# Side-chain swaps in a nanobody against a DUF1330 protein

The target was a DUF1330 domain-containing protein from the Terrabacteria group.

Target sequence: MALAIVTWDLPPQEKMEAYNEQARTEWIPAVVRQPGVKEFRGLRNAFHASPHVMSITEYDSLASALKFIETEDFARVMEGLRAAGCTNITVQLWDVSPVIPEPIRPGG

Starting nanobody, numbered sequentially along the chain: QVQLQESGGGLVQAGGSLRLSCTTSGLTSNTPEISWFRQAPGEEREFVGAISLKSGSTDYADSVKGRFTISRDNAKNTFYLQMNSLKTEDTAVYYCAALYLSTTPSEPSYFYWGQGTQVTVSS

All structures and binding changes here came from computational prediction, and none was measured at the bench.

## 1. E33Y

The E33Y swap was predicted to loosen the binder's hold on the target severely. In CDR1, E33 had formed a salt bridge with target R33, and with tyrosine the binder could no longer be placed reliably. Lost charge, added bulk or both may have been responsible. The starting sequence remained the working design.

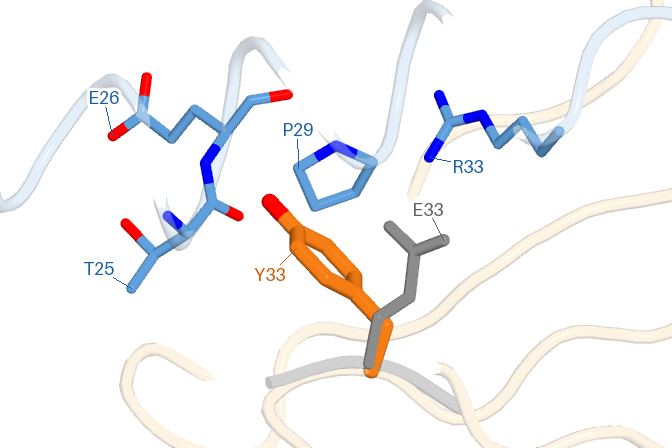
E33Y laid onto the earlier pose near target T25, E26, P29 and R33, with the old side chain gray, the new one orange and target residues blue. The close-ups each come from a single predicted structure, whose polar contacts are dashed; the text follows the consensus of the predictions, so the two can differ.

## 2. S102G and F111I

Introducing S102G and F111I into CDR3 sharply lowered the predicted affinity. Binder S102 had only grazed target R24, while F111 had rested against target V32 and R33. The variant had no dependable binding mode. Glycine could have loosened the loop and isoleucine lacked the broad aromatic face, but their effects could not be separated. Both were dropped.

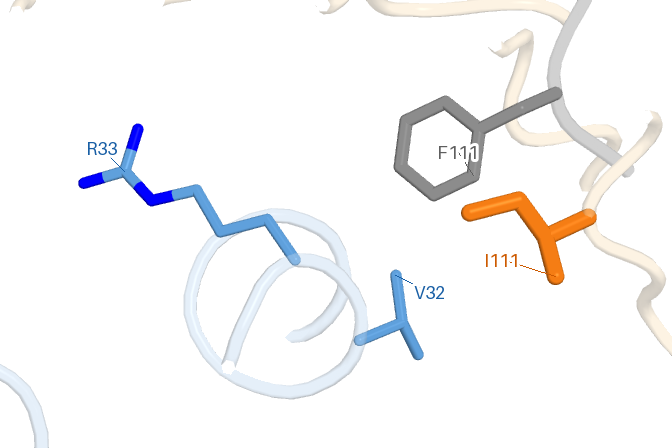
F111I beside target V32 and R33.

## 3. L101I and F111M

The L101I and F111M mutant looked like a step backward in predicted binding. In CDR3, I101 still lay against target R24 and I28, but the backbone hydrogen bond that L101 had made to R24 was gone. M111 merely brushed target V32, where phenylalanine had covered both V32 and R33. Either loss could have mattered, and neither swap was kept.

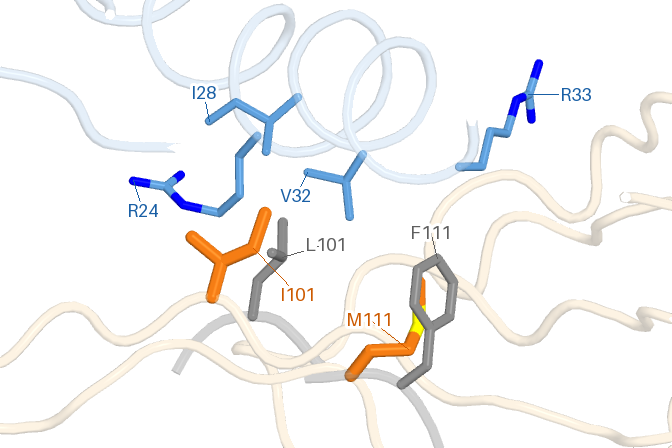
L101I and F111M with target R24, I28, V32 and R33.

## 4. P32I

The P32I variant was predicted to be a stronger binder than the working design. In CDR1, proline had contacted target T25, and isoleucine reached R24 as well, plausibly using the nonpolar stretch of the arginine side chain. The gain came even though binder N30 lost its hydrogen bond to R24 and binder E33 lost its salt bridge to target R33, so neither bond appeared essential. P32I entered the working design.

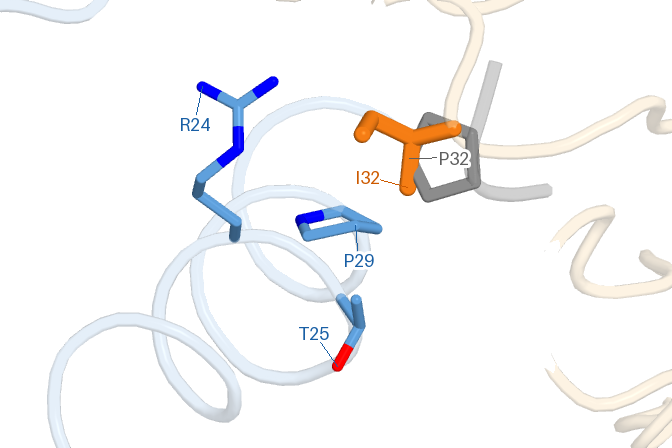
P32I near target R24, T25 and P29.

## 5. I32K and L101F

With I32K and L101F, the modelled interaction was badly undermined. Binder I32 and L101 had both leaned on target R24, and also on T25 and I28 respectively. The variant yielded no trustworthy complex. Lysine may have been repelled by the arginine, or phenylalanine may have been too large for the leucine site. The pair was discarded.

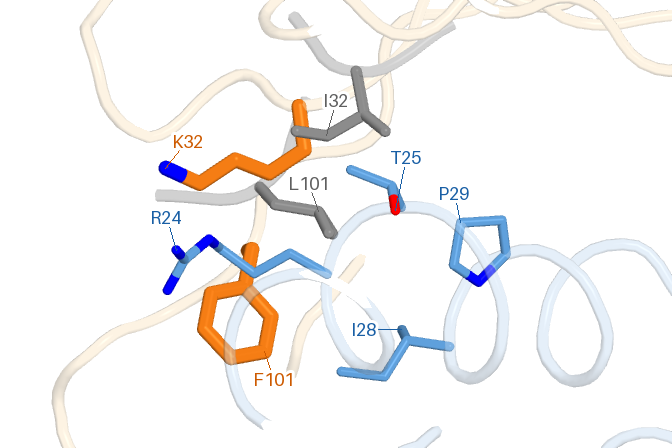
L101F and I32K with target R24, T25, I28 and P29.

## 6. N30E and L101W

Swapping in N30E and L101W made the predicted hold far looser. Binder N30 by then only skimmed target R24, whereas L101 supplied a backbone hydrogen bond and close packing. Although glutamate could in principle pair with arginine, no reliable arrangement emerged. Crowding by tryptophan was a plausible cause, though it was not tested alone. Neither swap was retained.

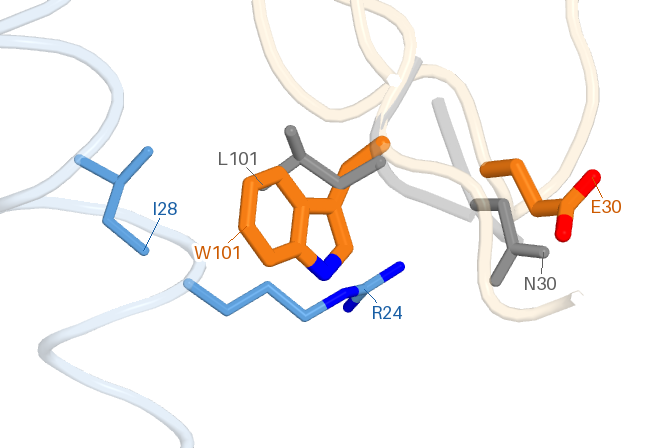
L101W and N30E near target R24 and I28.

## 7. I32L

Introducing I32L greatly reduced the binder's computed affinity. Isoleucine had sat against target R24 and T25, but the leucine variant could not be docked with any certainty. The two side chains are equal in size and differ in where they branch, which suggested that shape mattered here beyond hydrophobicity. I32 stayed.

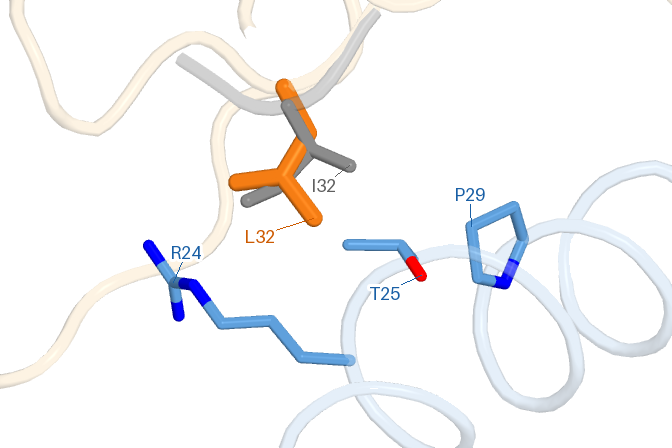
I32L beside target R24, T25 and P29.

## 8. L99F and S102A

The L99F and S102A mutant looked like a major setback in the prediction. In CDR3, L99 had nestled against target P29 and V32, and S102 had lightly touched R24. The variant's placement was uncertain. A ring may have overfilled the leucine's nonpolar site, but a contribution from the lost serine hydroxyl could not be excluded. Both swaps were set aside.

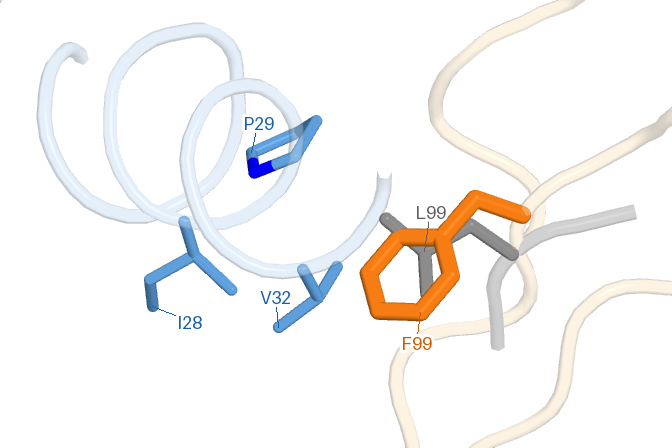
L99F near target I28, P29 and V32.

## 9. L99I

The L99I variant was predicted to bind much more weakly than the working design. The leucine's fit against target P29 and V32 gave way to a complex with no settled geometry. Since size and hydrophobicity were preserved, branching next to the backbone probably suited this site or the CDR3 conformation poorly. L99 was kept.

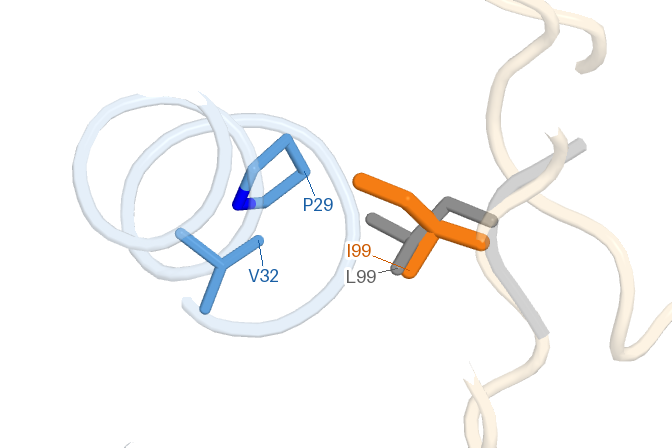
L99I beside target P29 and V32.

## 10. N30H

Due to N30H, the predicted interaction was weakened. Asparagine and histidine at this CDR1 position both made only glancing contact with target R24, so the contacts did not explain the decline. The working design kept N30.

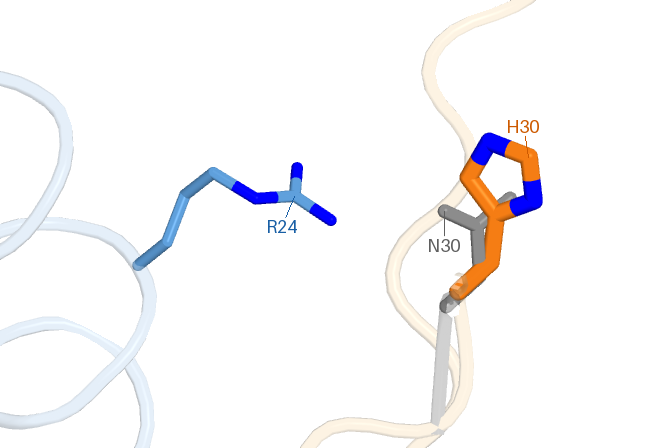
N30H next to target R24.

## 11. E33P

The E33P swap left the binder with a far looser predicted hold. Binder E33 had only grazed target P29 in the working design, yet the proline variant had no credible docked structure. Proline removes the charge and restricts the backbone, and either could have disturbed CDR1 beside I32. It was not carried forward.

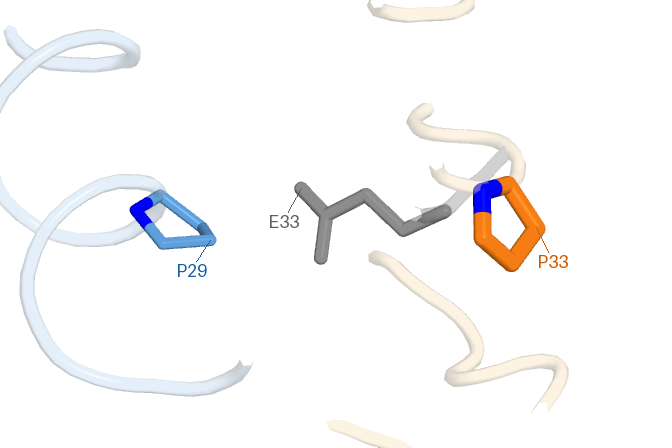
E33P laid onto the earlier pose near target P29.

## 12. E33D

Introducing E33D raised the binder's predicted affinity. Like glutamate, aspartate just brushed target P29, and no new contact accounted for the gain. Taken with the tyrosine and proline results, this suggested a preference for a short acidic side chain, perhaps because target R33 lay in the neighborhood. E33D joined P32I in the working design.

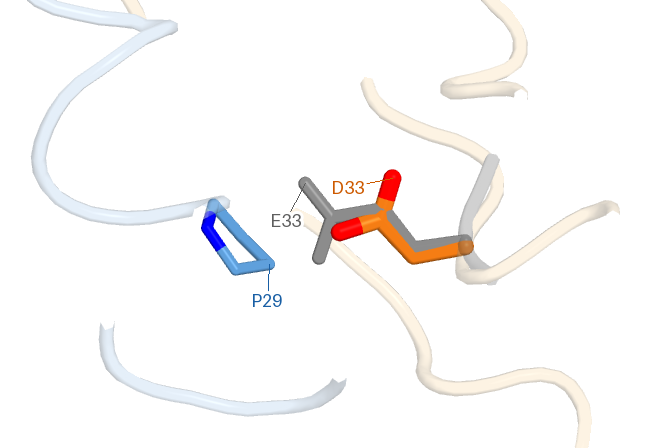
E33D next to target P29.

## 13. I32Y

The I32Y mutant looked like a large step backward in modelled binding. Binder I32 at this stage rested on target R24 alone, and with tyrosine no convincing complex was obtained. The ring may have been too bulky for a site that seemed to favor isoleucine's compact branch. The swap was rejected.

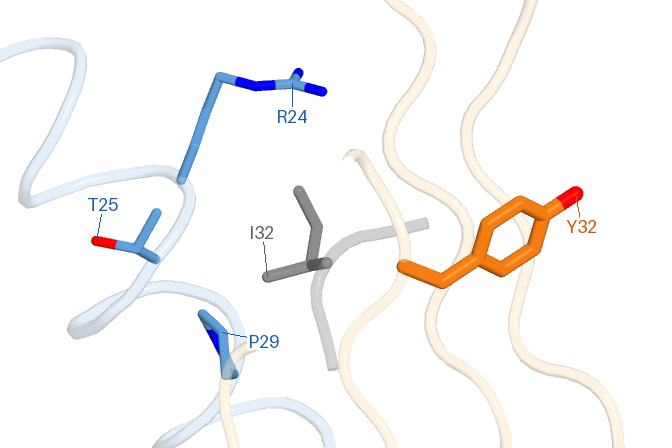
I32Y laid onto the earlier pose near target R24, T25 and P29.

## 14. F111V

The F111V variant was a weaker predicted binder than the working design. Phenylalanine had spanned target V32 and R33, whereas valine made no lasting target contact, presumably being too short. Elsewhere, binder E44 gained a salt bridge with target K67 and binder D59 lost its bridge to target R76, hinting that the binder had shifted. F111 was retained.

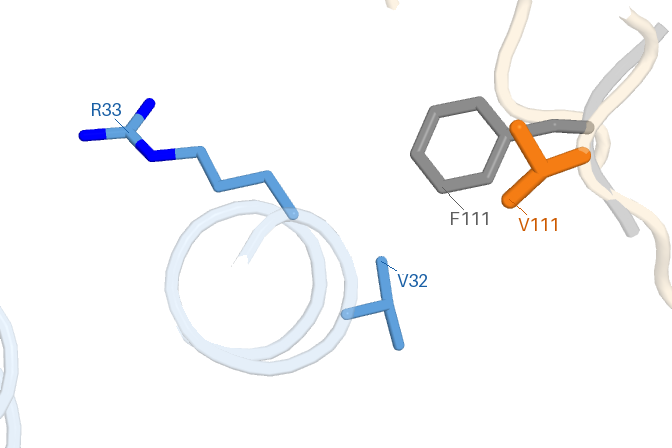
F111V with target V32 and R33.

## 15. P108K

After P108K, the computed interaction was essentially undisturbed. Neither proline nor lysine at this CDR3 position engaged the target consistently, which probably explained why so different a side chain was tolerated. With no clear gain, the working design kept P108.

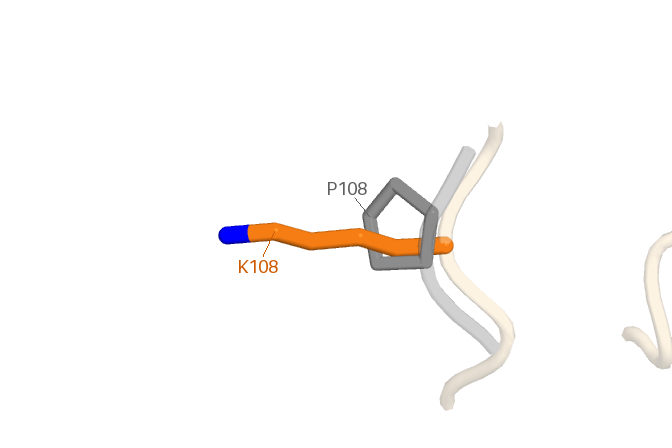
P108K, with no target residue close enough to be drawn.

## 16. S55D and Y110Q

Together, S55D and Y110Q tightened the predicted hold on the target. Neither position 55 in CDR2 nor position 110 in CDR3 had a persistent target contact before or after, so direct contacts offered no explanation. An effect on loop shape or overall charge was possible, but neither swap could be credited alone. Both entered the working design.

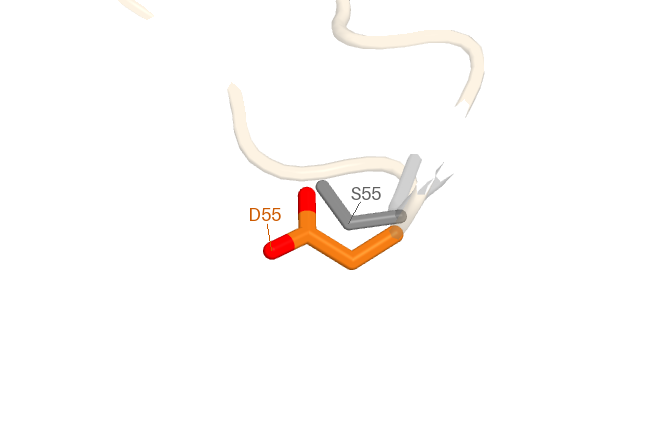
S55D, with no target residue close enough to be drawn.

## 17. I32L

Introducing I32L into the updated working design lowered its predicted affinity. This time leucine lay against target R24 just as isoleucine had, and the penalty was milder than in step 7. The contacts did not distinguish the two residues, but a loss in both backgrounds supported a preference for isoleucine's shape. I32 was kept.

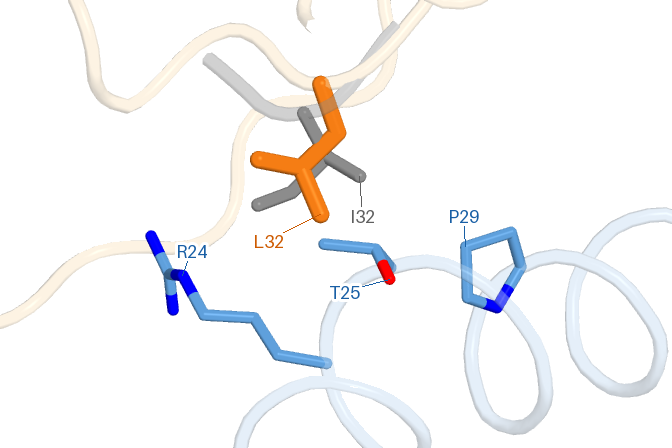
I32L near target R24, T25 and P29.

## The resulting design

The best design came from step 16 and carried P32I, E33D, S55D and Y110Q. It was predicted to bind far better than the starting nanobody, with a confidently modelled interface.

Final sequence: QVQLQESGGGLVQAGGSLRLSCTTSGLTSNTIDISWFRQAPGEEREFVGAISLKDGSTDYADSVKGRFTISRDNAKNTFYLQMNSLKTEDTAVYYCAALYLSTTPSEPSQFYWGQGTQVTVSS

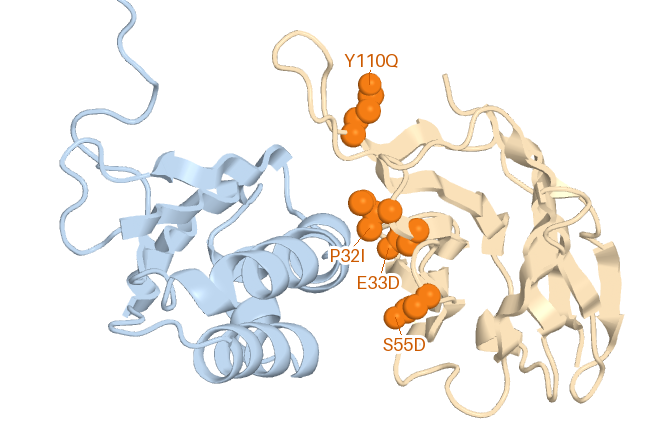
The whole final complex, with the target pale blue, the binder pale orange and the side chains that differ from the start shown as orange spheres.

## What the predictions favored for this target

The predictions favored closely fitted nonpolar side chains along the helical target surface from R24 to R33. Binder L99 covered target P29 and V32, L101 lay against R24 and I28 with a backbone hydrogen bond to R24, and the ring of F111 spanned V32 and R33. In CDR1, the preferred residues were isoleucine at position 32, against target R24, and aspartate at position 33.

Framework residues F37 and F47 also pressed against target R33. In CDR2, K54 formed a salt bridge with target E21, and D59 paired with target R33 and R76. These positions were never varied, so their importance was inferred from contacts alone. Like charges remained close between binder E44 and target D60, and between binder D59 and target D73, and relieving them went untested.

The predictions argued against treating leucine and isoleucine as interchangeable at binder positions 32 and 99, shrinking F111, or placing tyrosine at 32, tyrosine or proline at 33, or histidine at 30. Aromatic residues at 99 and 101 also fared poorly, though only in paired swaps. Positions without steady target contact were more forgiving: lysine at 108 was neutral, and D55 with Q110 was favored as a pair.